# Reading a minibinder's interface with an archaeal HEPN protein

Our target was a HEPN domain-containing protein from Archaea, possibly just one domain of it: MIVEKAREWLKKAETDLKVANILIREGIYDYSLFHSQQAVEKYLKAFLTYHNKPFGKTHNIPLLLSLCAEIDQSFEDLLKLDFSILFPLGVTIRYPIGREVTEDEAKEAIEIAEKVREFILRKTG

Our starting design was an 89-residue minibinder: QEKLTRSAPFLLRLLKLQFKQLKKDAKKYGMSKEEFKEELKENFGPEKLEKQFKQISGGKNPELFVKEMKDYMKKEVGFDFDFFEEENQ

The two are predicted to dock like this:
Amino acid sequence: MIVEKAREWLKKAETDLKVANILIREGIYDYSLFHSQQAVEKYLKAFLTYHNKPFGKTHNIPLLLSLCAEIDQSFEDLLKLDFSILFPLGVTIRYPIGREVTEDEAKEAIEIAEKVREFILRKTG
Amino acid sequence: QEKLTRSAPFLLRLLKLQFKQLKKDAKKYGMSKEEFKEELKENFGPEKLEKQFKQISGGKNPELFVKEMKDYMKKEVGFDFDFFEEENQ
């Protein structure tokens, strides 16, 4: 059922957010940032699934946000949050470039993911 | 107000933000020019841009949006991308 499938996306998003919080406490900031990105992606997919809106096989947060905005214009208000830290999907994981995600960057990503969570839960509850 | 919520212009704005962050990260994290070009191809290649714009309202004929994004990226980095050169053939 569509509602059950949307709840599965929410459950996976909650798990990613939990993992992000665990990893920040362990000082593994790049993977914490990655899981915050994954949580946001899955929260948006939950909303689209709840409304039976197909999104294909995509991991692109800009596209997912745009699809959500087609259903509910209030998603444009989410841009008041600085999503930019969430956009470079997987760069920190794919490249051994000596990059160090700071604790502050990981915290910022979690805070954004938490705000997205609240926004989505209000609209799928 | 309603025209500001059109999905294709909205997606274009978000893709520009995604590009700006990728550029900022490339500089911050010491990404090589070759690695940066690969990320641009991976995230903003012409086929991927077309596919994304075709999925949303106002994007079924994506040519103008893809061109605008391409021109934006070339202006921002100050050099041509090989995959855009191949597209123009």
């Amino acid at each position: 059922m569509i509602v059950e499938k949307a709840r599965e996306w929410l459950k996976k998003a909650e798990t990613d957010l939990k993992v992000a919080n665990i990893l920040i406490r362990e000082g593994i900031y790049d993977y914490s940032l990655f899981h915050s990105q994954q949580a946001v992606e899955k929260y948006l997919k939950a909303f689209l699934t709840y409304h039976n809106k197909p999104f294909g096989k995509t991991h692109n947060i800009p596209l997912l946000l745009s699809l959500c905005a087609e259903i509910d214009q209030s998603f444009e208000d989410l841009l008041k949050l600085d999503f930019s830290i969430l956009f470079p999907l997987g760069v920190t994981i794919r490249y051994p470039i000596g990059r160090e995600v700071t604790e502050d960057e990981a915290k910022e990503a979690i805070e954004i993911a938490e705000k997205v969570r609240e926004f989505i839960l209000r609209k799928t509850g | 107000q309603e025209k500001l919520t059109r999905s294709a212009p909205f997606l274009l704005r978000l893709l520009k933000l995604q590009f700006k962050q990728l550029k900022k990260d490339a500089k911050k994290y010491g990404m090589s020019k070759e690695e940066f070009k690969e990320e641009l191809k991976e995230n903003f290649g012409p086929e991927k841009l077309e596919k994304q714009f075709k999925q949303i309202s106002g994007g079924k004929n994506p040519e103008l949006f893809v061109k605008e994004m391409k021109d934006y990226m070339k202006k921002e980095v100050g050099f041509d991308f090989d995959f855009f050169e191949e597209e123009n053939q």

The structures and binding changes I describe came from a computational model, not from observation.

Let's begin with the site, a largely helical face of the target. The binder's first helix lay across the target's Pro62, Leu63, Leu65, Leu79 and Phe87, and reached toward Glu105 at its far end. The second helix met target Arg94 and Tyr95, while the third helix and the following loop met target Leu63, Leu67 and Glu70.

A script chose the swaps, always making them on the best design so far, which I will call the template.

## 1. I56L

Binder Ile56, in the loop after the third helix, rested against target Leu67. The prediction for I56L was that it left affinity about as it was. Leucine only grazed target Leu63, Ser66, Leu67 and Glu70, and small contacts came and went elsewhere. The two side chains are equally large and similarly greasy, which probably made this an even trade. The template stayed.

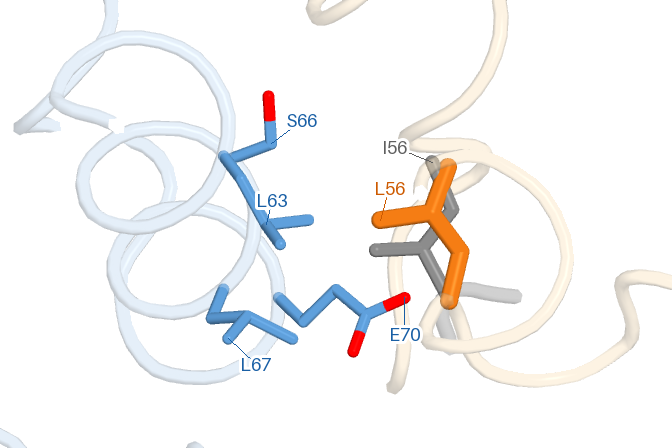
I56L beside target Leu63, Ser66, Leu67 and Glu70, with the old side chain gray, the new one orange and target residues blue. These views use one predicted model apiece and draw its polar contacts as dashes; only those that persist from model to model count as bonds in the text.

## 2. L17M + E39V + Q55M + I56L

On the binder's first helix, Leu17 touched target Phe87. On the second, Glu39 formed a salt bridge with target Arg94 and touched Tyr95. Binder Gln55, on the third, met target Leu63, and Ile56 met target Leu67. For this variant, predicted binding improved, and it became the template.

Met17 kept target Phe87, Val39 kept Tyr95 without the salt bridge, Met55 reached target Phe55 as well as Leu63, and Leu56 leaned on target Glu70. Putting nonpolar side chains against nonpolar surface may have helped. Still, no single swap can take the credit, and I56L alone had made little difference.

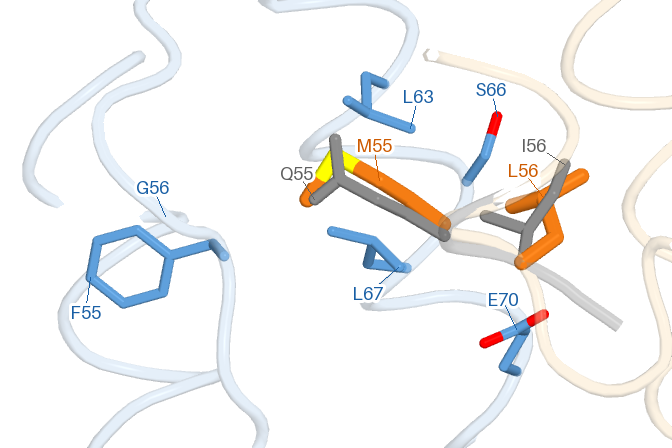
Q55M and I56L with target Phe55, Gly56, Leu63, Ser66, Leu67 and Glu70.

## 3. E47D

Binder Glu47, on the third helix, had no lasting contact with the target. Relative to the template, E47D gave an equivalent binder in the model. Aspartate made no lasting contact either, although binder Gln21 gained a hydrogen bond to target Ser84. Shortening an acid away from the interface presumably changed little that mattered, and the swap was not kept.

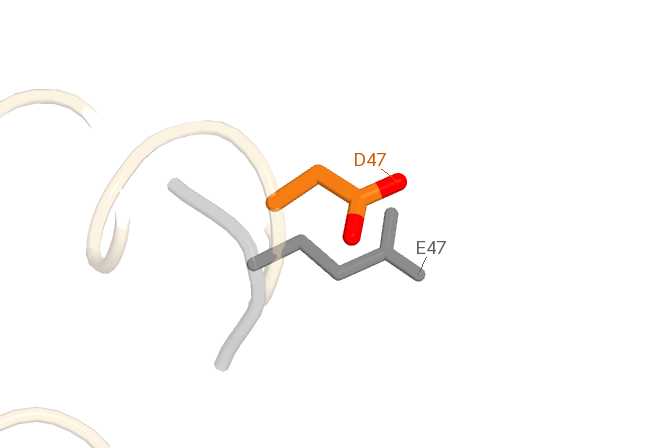
E47D, with no target residue near enough to be drawn.

## 4. R13A

Binder Arg13, on the first helix, just brushed target Leu79. The R13A change seemed to do little to predicted binding. Alanine lost that touch, while binder Asp25 picked up target Pro88 and Leu56 picked up Ser66. Removing so much side chain at no clear cost suggests that the arginine had contributed little. The template stood.

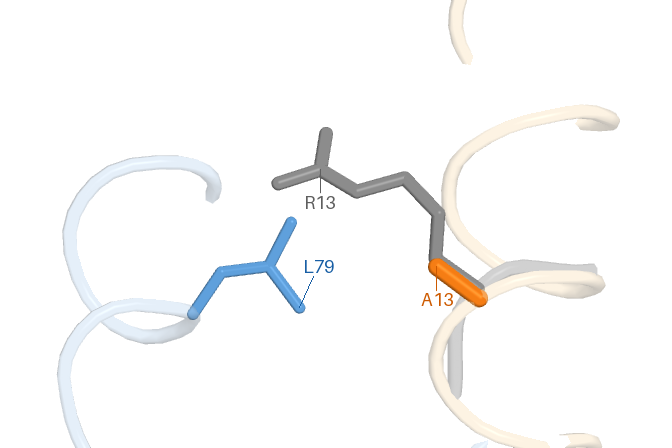
R13A near target Leu79.

## 5. N43M

Binder Asn43, on the second helix, lightly touched target Thr92. Here N43M kept computed binding steady. Methionine touched target Val91 just as lightly. A greasy side chain pays off when it becomes buried, and this one probably sat too far out. It was not carried forward.

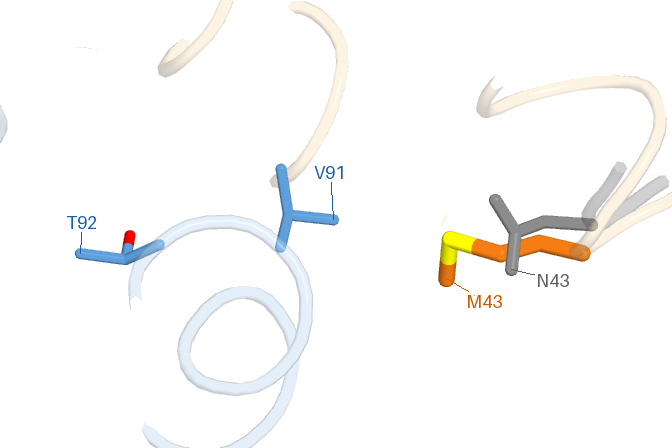
N43M near target Val91 and Thr92.

## 6. L15Y + Y29F + M55G + L56Y

On the binder's first helix, Leu15 lay against target Pro62, and Tyr29 against Ile97 and Arg99. Binder Met55 covered target Phe55 and Leu63, and Leu56 met target Glu70. With these swaps in place, the target was predicted to be engaged far worse than by the template.

The model could not place this binder with confidence, so there were no new contacts to read. Glycine removes a side chain and tends to loosen a helix, and the new tyrosines needed more room than the leucines they replaced. Any of the swaps might have contributed, and all were discarded.

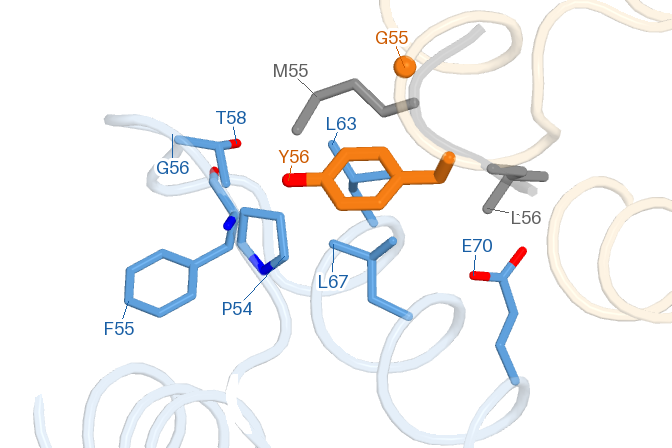
L56Y and M55G, with the variant laid onto the earlier design's pose, near target Pro54, Phe55, Gly56, Thr58, Leu63, Leu67 and Glu70.

## 7. L14W

Binder Leu14, midway along the first helix, nestled among target Pro62, Leu65 and Leu79. Note that L14W weakened predicted affinity severely. Again, no reliable pose emerged. The likely reason is size: a hydrophobic hollow that suits leucine may have no room for tryptophan's fused rings. Leucine stayed.

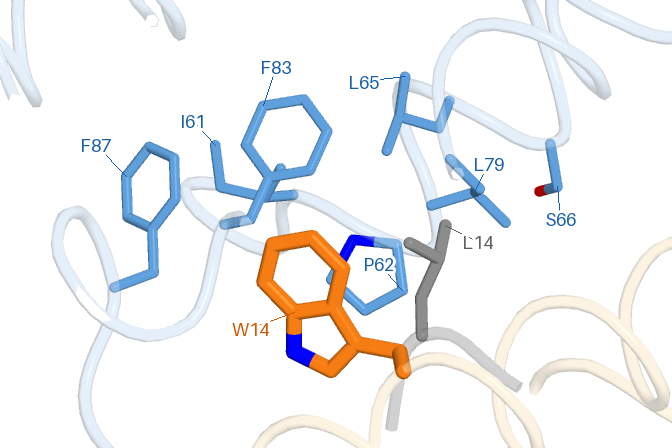
L14W among target Ile61, Pro62, Leu65, Ser66, Leu79, Phe83 and Phe87.

## 8. L56A

Back in the loop, binder Leu56 rested on target Glu70. For the L56A variant, modelled binding deteriorated. Alanine only skimmed target Ser66. Binder Ser57 also lost its backbone hydrogen bond to target Glu70, and Leu11 lost touch with Ser66.

Since isoleucine and leucine had been interchangeable here, I would infer that this position needed some nonpolar bulk to seat the loop. The template kept Leu56.

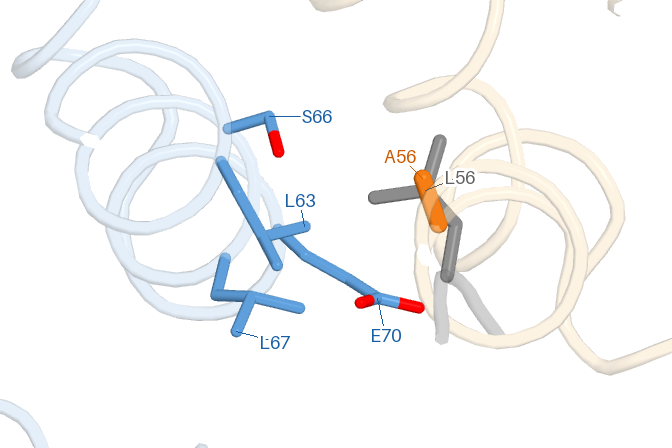
L56A near target Leu63, Ser66, Leu67 and Glu70.

## 9. L15W

Binder Leu15 sat beside Leu14 and touched target Pro62. Relative to the template, L15W was predicted to bind about equally well. Tryptophan made no steady contact with the target, while binder Arg6 gained a hydrogen bond to target Gln73.

Notice the contrast with position 14. Here the big ring could probably turn away from the interface, which would explain why it was tolerated. The template was unchanged.

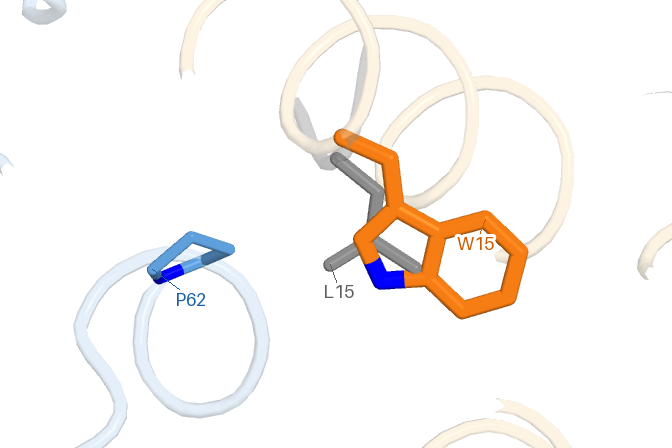
L15W near target Pro62.

## 10. E35K

Binder Glu35, on the second helix, lay against target Tyr95. The E35K change seemed to make no real difference to predicted binding. Lysine lay against the same ring. With the charge reversed to so little effect, the contact probably relied on the carbon stretch that both side chains share. Glu35 stayed.

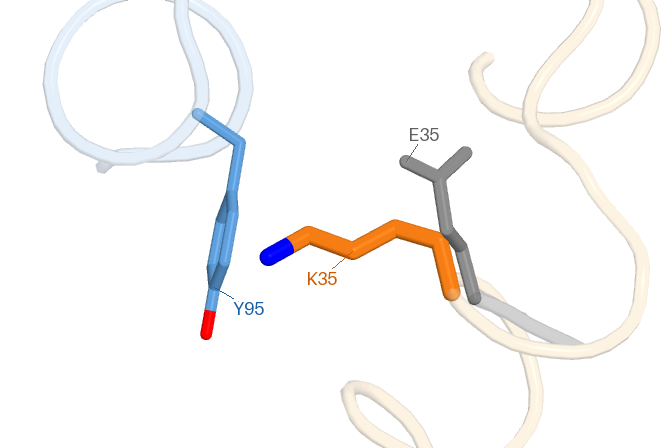
E35K beside target Tyr95.

## 11. S7E

Binder Ser7, early in the first helix, sat against target Glu70. Here S7E lowered computed binding. The glutamate still touched Glu70, but now brought a negative charge close to another. Repulsion is the natural inference, whereas serine's small, neutral hydroxyl can donate a hydrogen bond to an acid, as it had in the starting design. The swap was dropped.

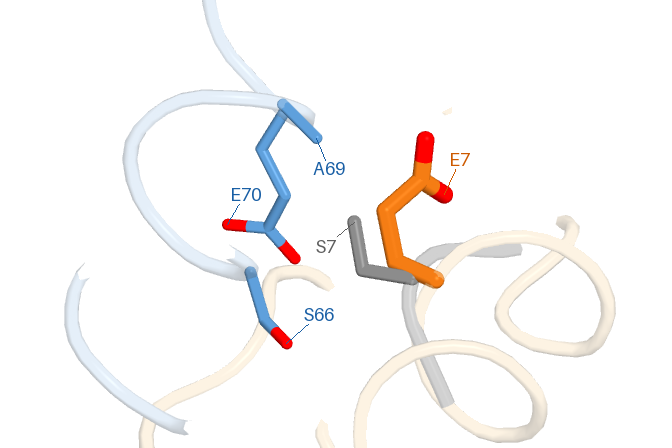
S7E near target Ser66, Ala69 and Glu70.

## 12. F10L

Binder Phe10, one helical turn along, spread over target Leu65, Ser66, Ala69, Glu76 and Leu79. With F10L in place, the model had the target engaged better than by the template, and this design took over.

Leucine touched less, only target Ser66 and Leu79. Farther along the helix, however, binder Gln18 gained a hydrogen bond to target Asn60, and Tyr29 one to Arg99. Perhaps the smaller side chain let the whole helix settle more comfortably. A broad footprint need not mean a good fit.

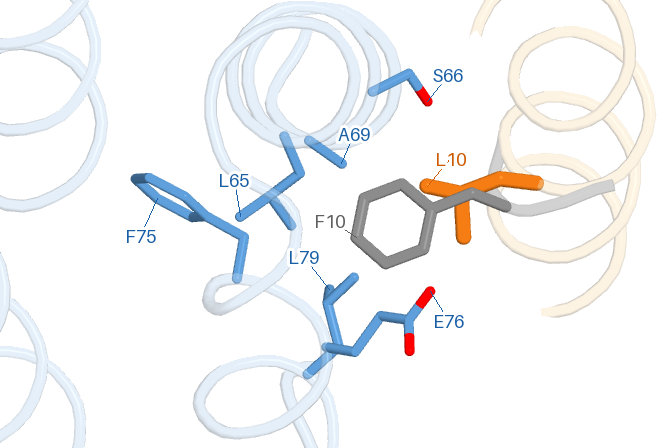
F10L among target Leu65, Ser66, Ala69, Phe75, Glu76 and Leu79.

## 13. L14Y

We return to binder Leu14, in its hollow of target Pro62, Leu65 and Leu79. For L14Y, the prediction was a large loss of affinity.

Tyrosine reached the same residues, but contacts shifted farther along. Binder Met17 moved from target Phe87 to Phe83, and binder Asp25 and Tyr29 lost their salt bridge and hydrogen bond to target Arg99. Taken with the tryptophan result, this suggests that a large ring here pushed the helix out of position. Leu14 was retained.

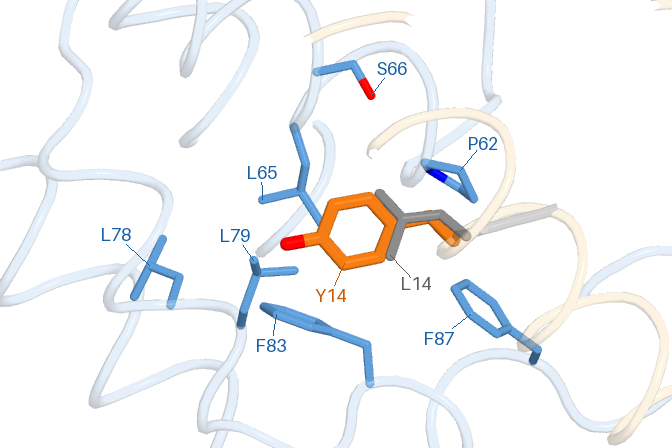
L14Y among target Pro62, Leu65, Ser66, Leu78, Leu79, Phe83 and Phe87.

## 14. V39L

Binder Val39, on the second helix, touched target Tyr95. For the V39L variant, predicted binding persisted essentially unchanged. Leucine added target Val91, and binder Tyr29 gained Glu100, but Asp25 and Tyr29 let go of target Arg99.

Gains and losses may have cancelled. Alternatively, the Arg99 links were worth little, which cautions us against blaming them for the L14Y result. Valine stayed.

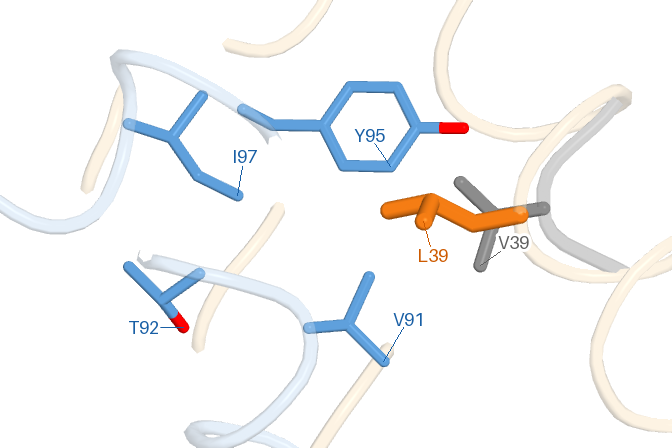
V39L near target Val91, Thr92, Tyr95 and Ile97.

## 15. L15H

Binder Leu15 still rested on target Pro62. Relative to the template, L15H made a poorer binder in the model. Histidine kept that contact, but binder Gln18 lost both its hydrogen bond to target Asn60 and its touch on Pro62. Binder Tyr29 also lost its bond to target Arg99.

Tryptophan had been harmless here, so size alone was an unlikely cause. A polar ring that stayed in the interface may have disturbed nearby Gln18. The swap was not kept.

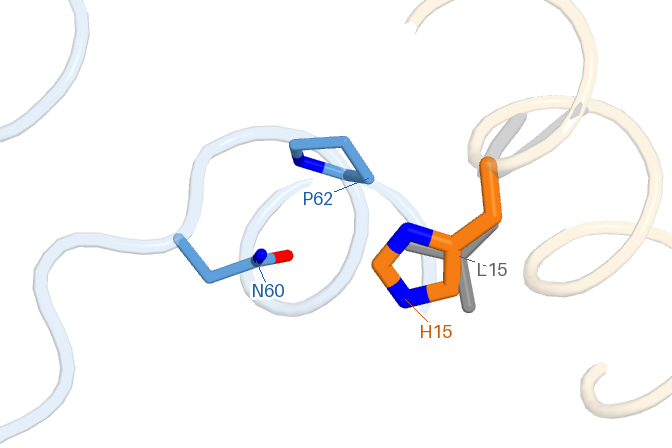
L15H beside target Asn60 and Pro62.

## 16. Q52M

Binder Gln52, on the third helix, lay against target Leu63. The Q52M change seemed to help predicted binding, and it became the template. Methionine held Leu63 and reached target Asn60 as well. It is about as long and flexible as glutamine but has no amide needing hydrogen-bond partners, so it probably made a better cover for the leucine.

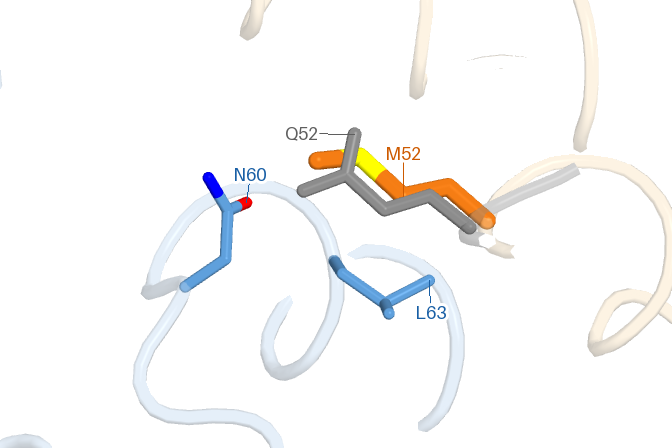
Q52M beside target Asn60 and Leu63.

## 17. L14I + Q21M + E35F + S57K

Binder Leu14 sat among target Pro62, Leu65 and Leu79, Gln21 touched target Ser84 and Pro88, and Glu35 touched target Tyr95. In the loop, binder Ser57 hydrogen-bonded to target Glu70 through both backbone and side chain. Here the combined swaps lowered computed binding sharply.

Ile14 added target Phe87, Met21 kept the old partners, and Phe35 added target Ile97. Lys57 retained only the backbone bond. Meanwhile, binder Leu11 lost target Leu63, and Gln18 lost Asn60 and Pro62. Isoleucine's different branching may have shifted the helix, or the missing serine hydroxyl may have mattered, but this design could not separate the causes. None of the swaps was kept.

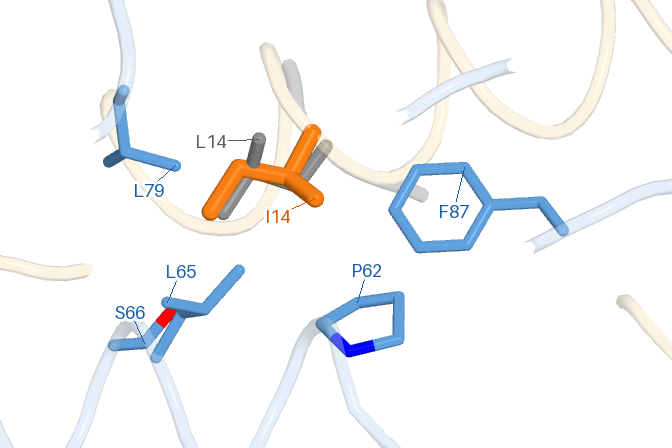
L14I among target Pro62, Leu65, Ser66, Leu79 and Phe87.

## 18. S7K + L22I + M31I + M52S

Binder Ser7 hydrogen-bonded to target Glu70, and Leu22, later in the same helix, touched target Pro88 and Val91. Binder Met31, in the next loop, touched target Tyr95, while Met52 met target Asn60 and Leu63. With these swaps in place, the target was predicted to be engaged worse than by the template.

Lys7 touched target Glu70 without the hydrogen bond, and no salt bridge appeared. Ile22 moved to target Leu89, Ile31 moved to Ile97, and Ser52 kept only Leu63. Binder Gln18 lost its bonds to target Asn60 and the Phe87 backbone, and Ser57 its side-chain bond to Glu70. The cost may have been spread over these losses, and no one swap can be blamed. The template stood.

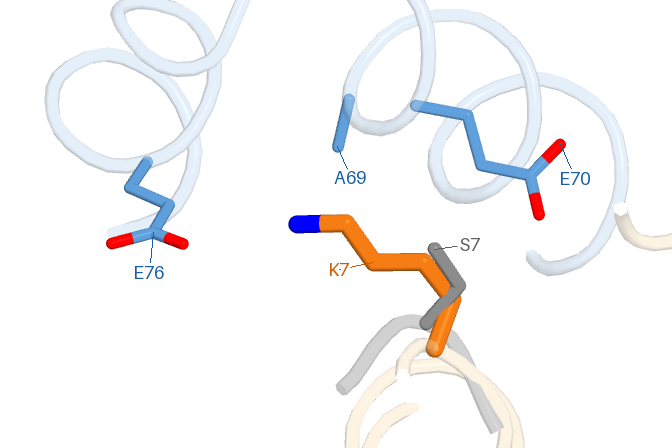
S7K near target Ala69, Glu70 and Glu76.

## 19. L10F

Binder Leu10 now touched only target Leu79, and L10F restored the starting residue. This swap was predicted to weaken affinity. Phenylalanine again spread over target Ser66, Ala69, Glu76 and Leu79, and binder Gln21 gained a hydrogen bond to target Ser84. The added contacts did not explain the loss, but the result agreed with the earlier swap in the opposite direction. Leucine stayed.

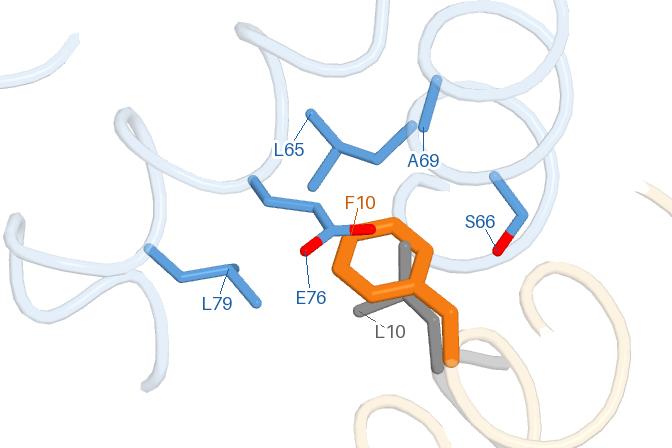
L10F among target Leu65, Ser66, Ala69, Glu76 and Leu79.

## What this target wants

The best design overall was design 16, carrying F10L + L17M + E39V + Q52M + Q55M + I56L. It was predicted to bind far better than the start, with a confidently modelled interface.

Its sequence was: QEKLTRSAPLLLRLLKMQFKQLKKDAKKYGMSKEEFKEVLKENFGPEKLEKMFKMLSGGKNPELFVKEMKDYMKKEVGFDFDFFEEENQ

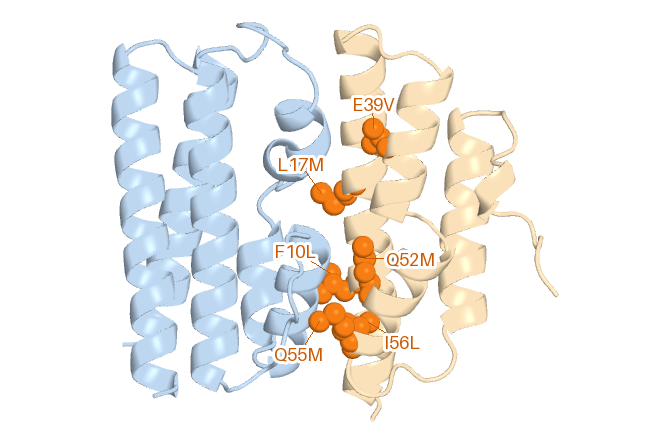
The whole final complex, with the target pale blue, the binder pale orange and the side chains that differ from the start as orange spheres.

The predictions favored medium-sized nonpolar side chains where the binder's first helix crossed target Pro62, Leu63, Leu65 and Leu79. Binder Leu10, Leu11, Leu14 and Leu15 formed that strip, with Leu14 looking especially sensitive, and Met17 extended it to target Phe87. On the third helix, methionine was favored at binder position 52, over target Leu63. Met55 lay alongside it, though its own contribution was never isolated, and position 56 did well with leucine or isoleucine.

Around that core, the favored design used neutral hydrogen-bonding groups. Binder Ser7 and Ser57 held target Glu70, and Gln18 held target Asn60 and the backbone of Phe87. Binder Lys28 and Glu42 formed salt bridges with target Glu105 and Arg94, though neither was varied. Binder positions 13, 35, 39, 43 and 47 tolerated the single swaps tried, with no clear gain.

The predictions argued against aromatic rings at binder positions 10 and 14, histidine at 15, a residue as small as alanine at 56, and an acid at 7 facing target Glu70. Throughout, they favored side chains that fitted the surface over those that merely touched more of it.